Mutating an antibody Fv against the protease Prp

The target is the ribosomal processing cysteine protease Prp from Oscillospiraceae: MVVCDFLKDPKGELLGFLMEGHAGSGREDKGEEIVCAAVSSAAYLVVNTITDVLHAEAVVDTADGRCSLKLPSGRAYSSQPILEGFKLHMLGLEEQYPKRIKVRYQEV

The starting Fv, with each chain numbered sequentially (H: heavy, L: light; target residues take no prefix), is: VH: QVQLQQSGAELVKPGASVKISCKASGYTFTFDLDNWVKQRPGKGLEWIGQIDPDIGITNYNGKFKGKATLTADKSSSTAYMQFSSLTSEDSAVYFCARYEDSPDELWEYWGQGTTLTVSS VL: DIQMTQTTSSLSASLGDRVSISCRASQDIGKGVNWYQQKPDGTVKLLIHYAKQLQSGVPSRFSGSGFGTDYSLTITNLEQEDIATYFCQQDHSVHWTFGAGTKLEIK

All structures and binding effects described here are computed predictions rather than measurements.

1. The first mutant is H:p.Asp101Leu, in CDR-H3, where the aspartate only grazes target Ala23 and Arg100. The modelled interaction gets stronger, and this mutant replaces the starting Fv as the template for further mutations. The leucine rests against target Met1. The gain may come less from that particular contact than from removing a charge that is costly to bury without a firm partner.

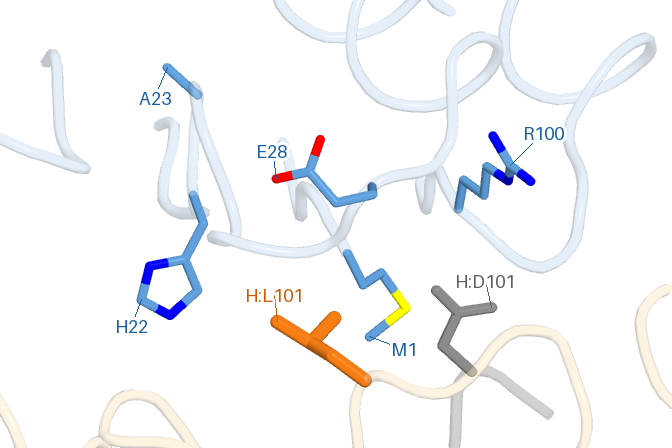
H:p.Asp101Leu near target Met1, Ala23 and Arg100, with the old side chain gray, the new one orange and target residues blue. In every panel, a dashed line is a polar contact in that particular model; the text goes by what most predictions agree on, which may be fewer bonds.

2. H:p.Ile55Phe + L:p.His49Tyr changes a CDR-H2 isoleucine lying against target Glu20 and a framework histidine that contacts Pro98 and hydrogen-bonds to its backbone. The mutant scores above the template, and both mutations are kept. H:Phe55 meets Gly65 and Arg66, while L:Tyr49 covers Pro98 and Lys99. Broader aromatic surfaces may improve packing, though either mutation could be responsible.

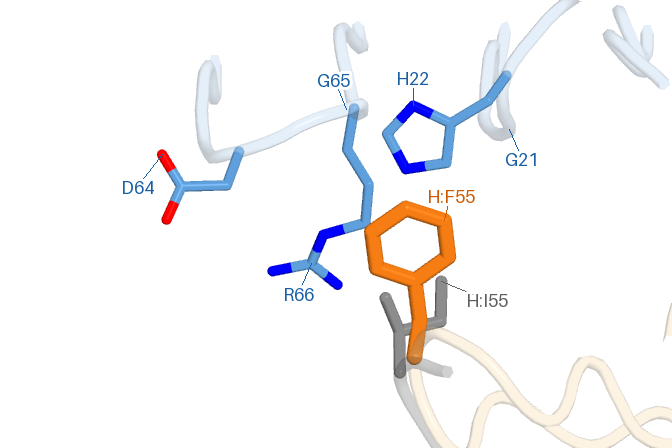
H:p.Ile55Phe near target Gly65 and Arg66, with the old binder overlaid on the new pose.

3. In H:p.Asp52Asn + L:p.Gly32Ser, the CDR-H2 aspartate starts close to the likewise negative Glu20, and the CDR-L1 glycine hardly reaches Lys102. This is a better predicted binder and becomes the template. H:Asn52 hydrogen-bonds to Glu20, L:Ser32 to Lys102, and the H:Pro103 backbone to Arg100. Swapping a carboxylate for a similarly sized amide plausibly turns repulsion into attraction, but the serine may contribute too.

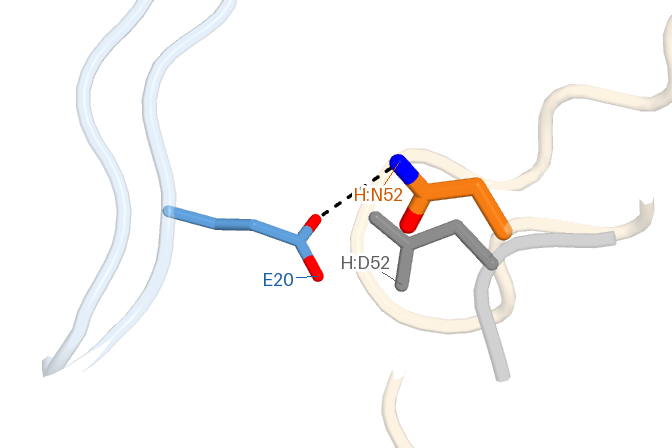
H:p.Asp52Asn beside target Glu20, with the old binder overlaid on the new pose.

4. L:p.Ser93Phe + L:p.Val94Tyr alters CDR-L3, where the serine brushes target Tyr105, and the valine lies against Arg104 and shares a backbone hydrogen bond with Tyr105. The mutant scores far below the template. L:Phe93 contacts Tyr105 and L:Tyr94 contacts Arg104 and Gln106, but the backbone bond disappears. Two bulky rings probably keep the loop from pairing with this target strand.

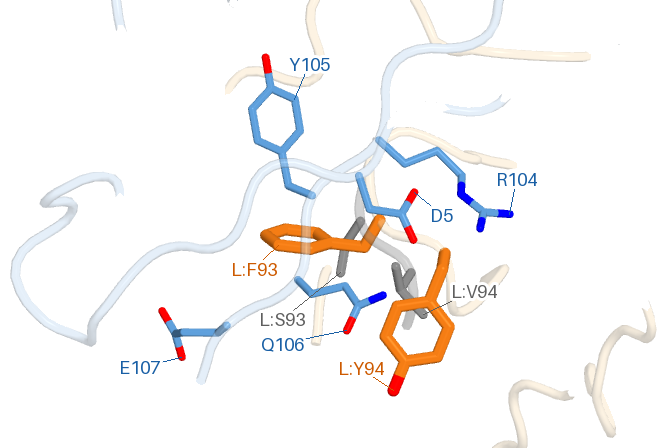
L:p.Ser93Phe + L:p.Val94Tyr with target Arg104, Tyr105 and Gln106.

5. L:p.Tyr49His + L:p.Val94Ile reverts the tyrosine touching Lys99 and enlarges the valine beside Arg104 and Tyr105. The pair is predicted to weaken binding and is dropped. L:His49 recovers its bond to Pro98, and L:Ile94 reaches Gln106, but the backbone bonds to Tyr105 and Arg100 are lost. Disturbed strand pairing is a possible cause, although this mutant cannot separate the two mutations.

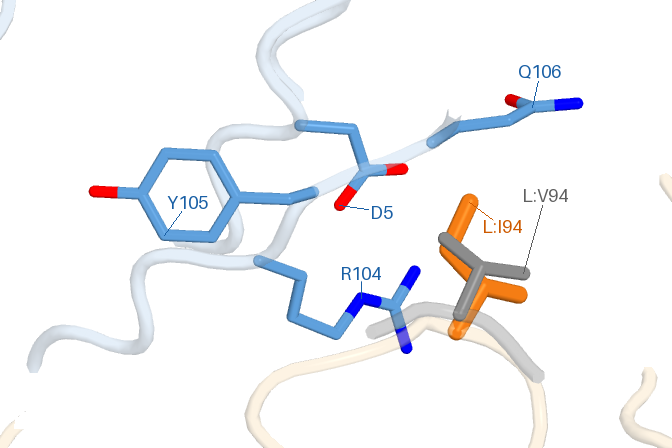
L:p.Val94Ile with target Asp5, Arg104, Tyr105 and Gln106.

6. H:p.Pro103Asp + L:p.Ser93Arg replaces the CDR-H3 proline whose backbone bonds to Arg100 and the serine skimming Tyr105. The modelled interaction gets much weaker, so the template stands. H:Asp103 finds no lasting partner, while L:Arg93 leans on Tyr105 and L:Tyr50 gains a hydrogen bond to Glu95. Lost proline rigidity, crowding in CDR-L3, or both could account for the drop.

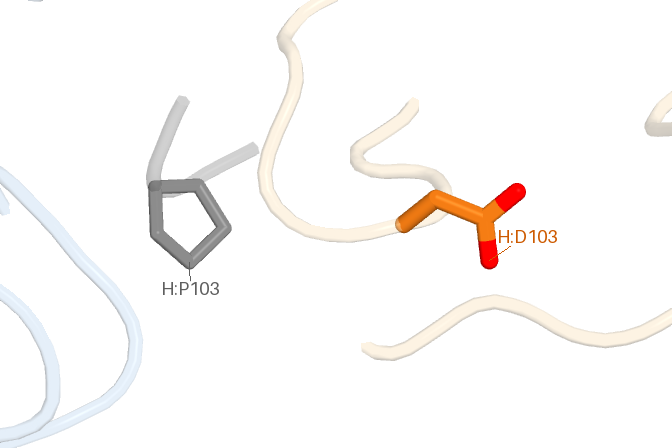
H:p.Pro103Asp, with the old binder overlaid on the new pose and no target residue near enough to draw.

7. H:p.Phe55Arg removes a ring that, in the current template, contacts Leu18, Met19, Arg66, Cys67 and Ser68. Predicted binding is about unchanged, and the phenylalanine stays. In a shifted pose, the arginine forms salt bridges with Glu20 and Asp61 but also presses against the positive Arg66. Attraction and repulsion may roughly cancel on this patch of mixed charge.

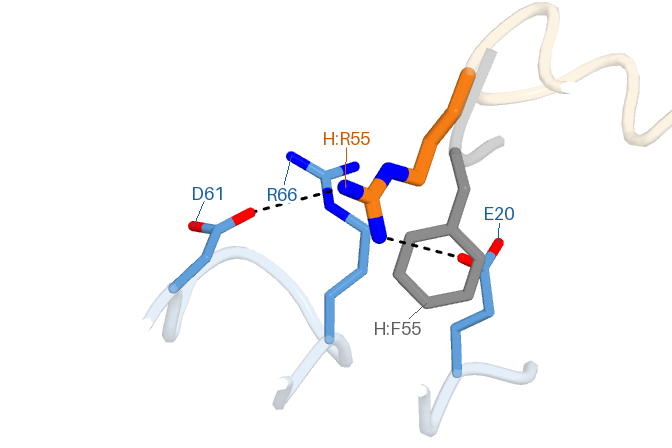
H:p.Phe55Arg with target Glu20, Asp61 and Arg66, the old binder overlaid on the new pose.

8. In H:p.Leu101Phe + L:p.Tyr50Arg, the outgoing leucine touches Glu20, and the CDR-L2 tyrosine lies across Glu94, Glu95 and Pro98. The result is a far poorer predicted binder and is discarded. H:Phe101 meets Met1, Val3 and Arg104, and L:Arg50 forms salt bridges with Glu94 and Glu95. However, the pose moves, and heavy-chain hydrogen bonds to Glu20, Arg100 and Arg104 break. Those losses seem to outweigh the new charge pairs.

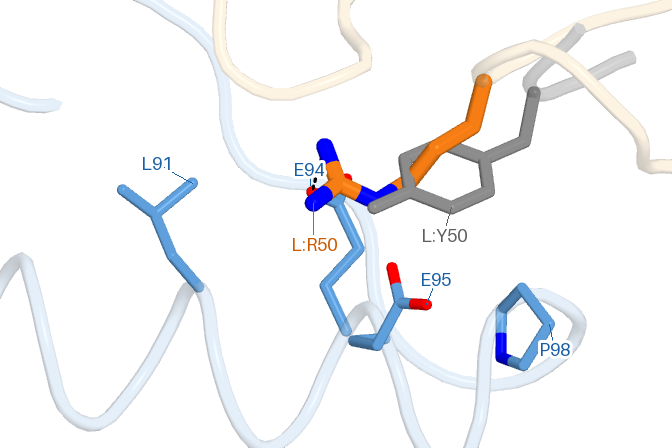
L:p.Tyr50Arg with target Leu91, Glu94, Glu95 and Pro98.

9. L:p.Tyr50Glu changes only that tyrosine over Glu94, Glu95 and Pro98. It scores below the template and is not kept. The glutamate forms a salt bridge with Lys102 but sits near the negative Glu94. Repulsion from the acidic target helix, together with the loss of the ring's packing, is the likely cost.

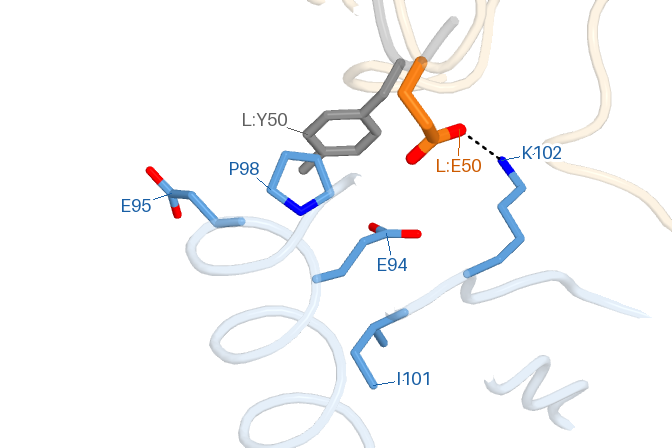
L:p.Tyr50Glu with target Glu94, Glu95, Pro98 and Lys102.

10. H:p.Pro103Asp + L:p.Val94Ile replaces two residues whose backbones bond to the target, at Arg100 and Tyr105 respectively. The modelled interaction gets weaker, and neither mutation is retained. H:Asp103 trades the Arg100 bond for a salt bridge with Arg27, while L:Ile94 keeps its bond and adds Gln106. These contacts alone do not explain the decline.

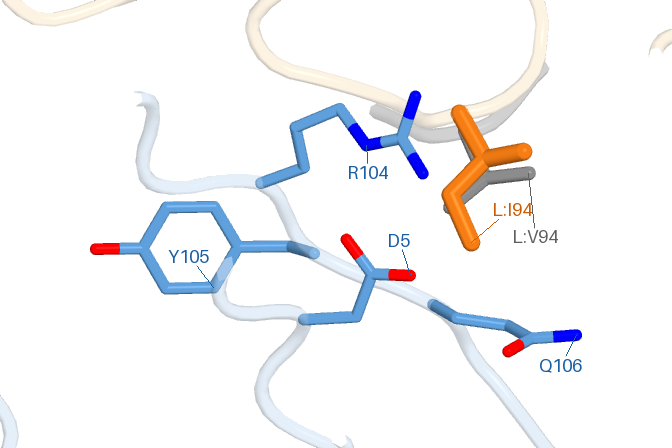
L:p.Val94Ile beside target Asp5 and Arg104 through Gln106.

11. L:p.Ser93Arg + L:p.Val94Ile changes the serine that grazes Tyr105 and the valine that holds Arg104 and Tyr105. Together they are predicted to weaken binding greatly, leaving the template in place. L:Arg93 lies on Tyr105 and L:Ile94 on Arg104 and Gln106, but the backbone bonds to Tyr105 and Arg100 vanish. As in mutant 4, added bulk appears to unseat the loop.

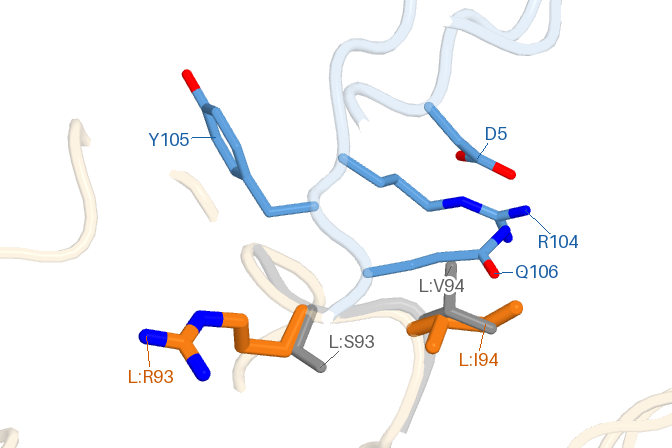
L:p.Ser93Arg + L:p.Val94Ile with target Arg104, Tyr105 and Gln106.

12. L:p.Val94Ile alone adds one methylene group to the valine at Arg104 and Tyr105. This mutant is a poorer predicted binder, so valine remains. The isoleucine keeps the Tyr105 bond and also touches Asp5 and Gln106, while H:Pro103 loses its bond to Arg100. A tight fit is plausible, though the contacts do not establish it. This mutation could suffice to explain mutants 5 and 10, and the steeper fall of mutant 11 suggests that L:Arg93 adds its own penalty.

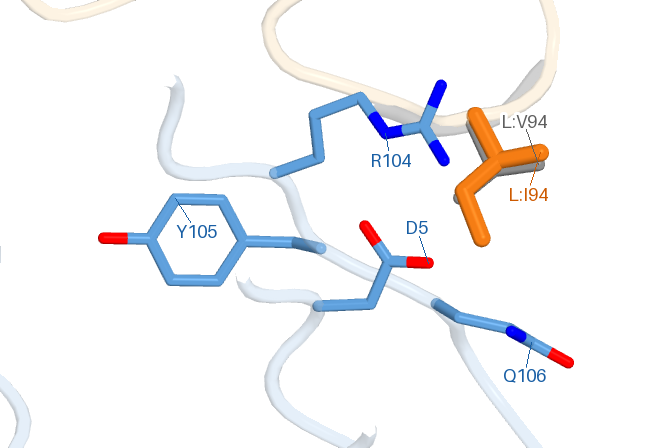
L:p.Val94Ile among target Asp5, Arg104, Tyr105 and Gln106.

13. H:p.Leu101Pro + L:p.Tyr49Asp replaces the leucine against Glu20 and the tyrosine against Lys99. The mutant scores about level with the template, which is retained. H:Pro101 has no stable contact and L:Asp49 only skims Pro98. As the pose shifts, however, H:Phe31, H:Tyr99 and H:Trp107 pick up Gly21, Lys102 and Met1 respectively, which may compensate.

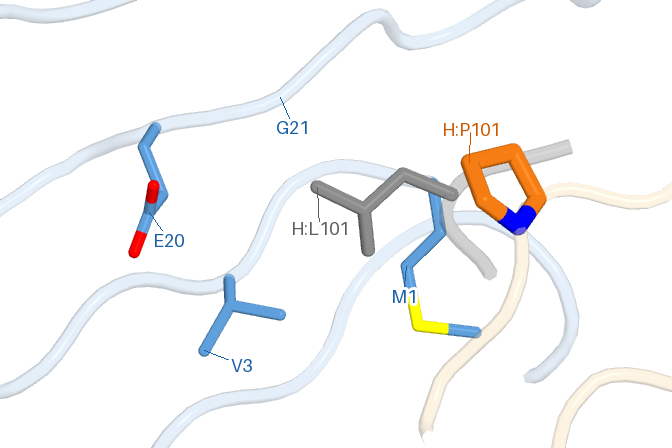
H:p.Leu101Pro with target Met1, Val3, Glu20 and Gly21.

14. H:p.Ile57Thr + H:p.Leu106Tyr changes a CDR-H2 isoleucine that scarcely reaches Leu18 and a CDR-H3 leucine that contacts Met1 and shares a backbone bond with Lys99. The pair is predicted to strengthen binding and enters the template. In a shifted pose, H:Thr57 nestles against Glu20 and hydrogen-bonds to it, whereas H:Tyr106 makes no persistent target contact. A hydroxyl donor suits that carboxylate and may explain the gain, but an indirect effect of the tyrosine remains possible.

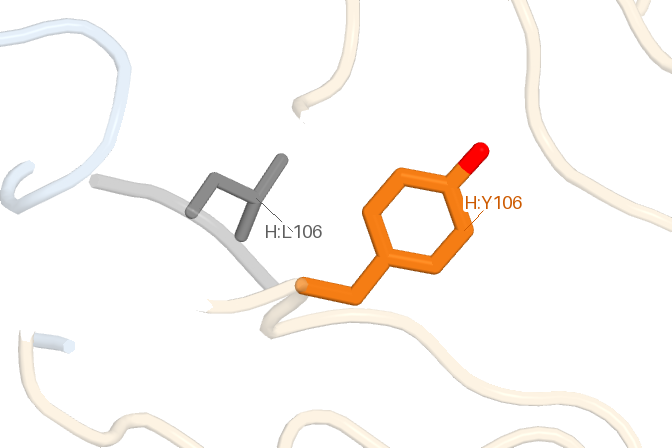
H:p.Leu106Tyr, with the old binder overlaid on the new pose and no target residue near enough to draw.

15. In H:p.Gln50Phe + H:p.Pro103Ala, the CDR-H2 glutamine hydrogen-bonds to Arg104, while the proline has no steady partner in this template. The mutant scores below the template and is set aside. H:Phe50 only brushes Arg104, and H:Ala103 remains unengaged. The pose moves, costing the H:Asp32 bond to Met1 and the packing around Glu20. A likely contributor is that a phenyl ring cannot replace the amide's hydrogen bond.

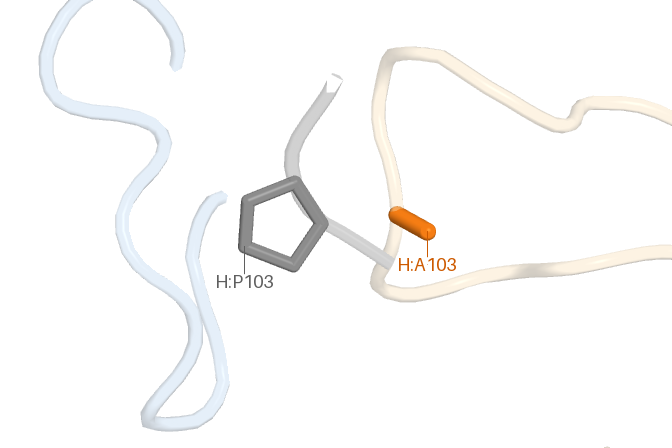
H:p.Pro103Ala, with the old binder overlaid on the new pose and no target residue within drawing range.

16. H:p.Asp32Ser + L:p.Val94Ile replaces the CDR-H1 aspartate bonded to the Met1 backbone and the valine contacting Asp5, Arg104 and Tyr105. The modelled interaction gets weaker, and the template holds. H:Ser32 loses steady contact, and L:Ile94 again extends to Gln106. Losing the Met1 bond may matter, but the isoleucine was already unfavorable alone, so the serine's share is uncertain.

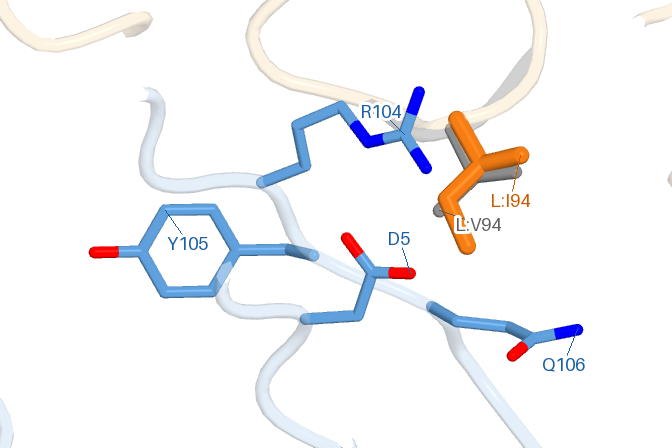
L:p.Val94Ile facing target Asp5, Arg104, Tyr105 and Gln106.

17. H:p.Leu101Val + H:p.Trp107Tyr shrinks two CDR-H3 residues, a leucine now resting on Gly24 and Ser25 and a tryptophan with no consistent target contact. Predicted binding stays about the same, and the template is unchanged. Neither new residue engages the target steadily. This supports the idea that the gain in mutant 1 comes mainly from removing the aspartate.

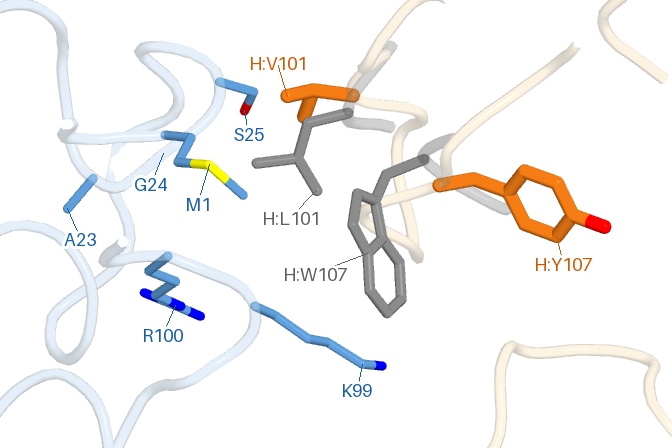
H:p.Leu101Val + H:p.Trp107Tyr with target Met1, Gly24, Ser25 and Lys99.

The best design overall is mutant 14, which carries H:p.Asp52Asn + H:p.Ile55Phe + H:p.Ile57Thr + H:p.Asp101Leu + H:p.Leu106Tyr + L:p.Gly32Ser + L:p.His49Tyr. It is a far better predicted binder than the starting Fv, and its interface is modelled with confidence.

Its sequence is: VH: QVQLQQSGAELVKPGASVKISCKASGYTFTFDLDNWVKQRPGKGLEWIGQINPDFGTTNYNGKFKGKATLTADKSSSTAYMQFSSLTSEDSAVYFCARYELSPDEYWEYWGQGTTLTVSS VL: DIQMTQTTSSLSASLGDRVSISCRASQDIGKSVNWYQQKPDGTVKLLIYYAKQLQSGVPSRFSGSGFGTDYSLTITNLEQEDIATYFCQQDHSVHWTFGAGTKLEIK

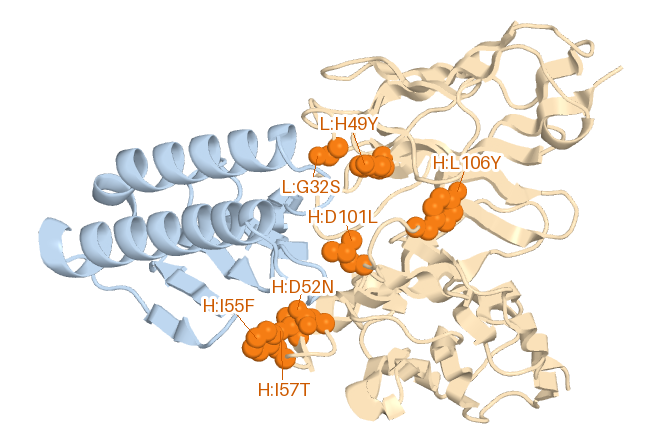
The final complex, with the target pale blue, the binder pale orange and side chains that differ from the start as orange spheres.

Against Prp, the predictions favor a compact CDR-L3 that pairs with the backbone of target Tyr105 through L:His92 and L:Val94, with a small serine between them. They favor aromatic L:Tyr50 over Glu94, Glu95 and Pro98, flanked by salt bridges from L:Lys31 to Glu95 and from L:Asp91 to Lys102. Neutral polar side chains also meet the target's charges: H:Asn52 and H:Thr57 at Glu20, H:Gln50 at Arg104, and L:Ser32 at Lys102. H:Asp32 and H:Tyr99 hold Met1. H:Phe55, L:Tyr49 and H:Leu101 add packing at positions that appear more tolerant, though the last seems to prefer an uncharged residue.

The predictions argue against an acid facing Glu20 or Glu94, a charged replacement for L:Tyr50, and extra bulk at L:Ser93 or L:Val94. Several of these preferences rest on paired mutations and remain tentative. In these models, a new salt bridge or a larger side chain seldom pays when it disturbs existing hydrogen bonds.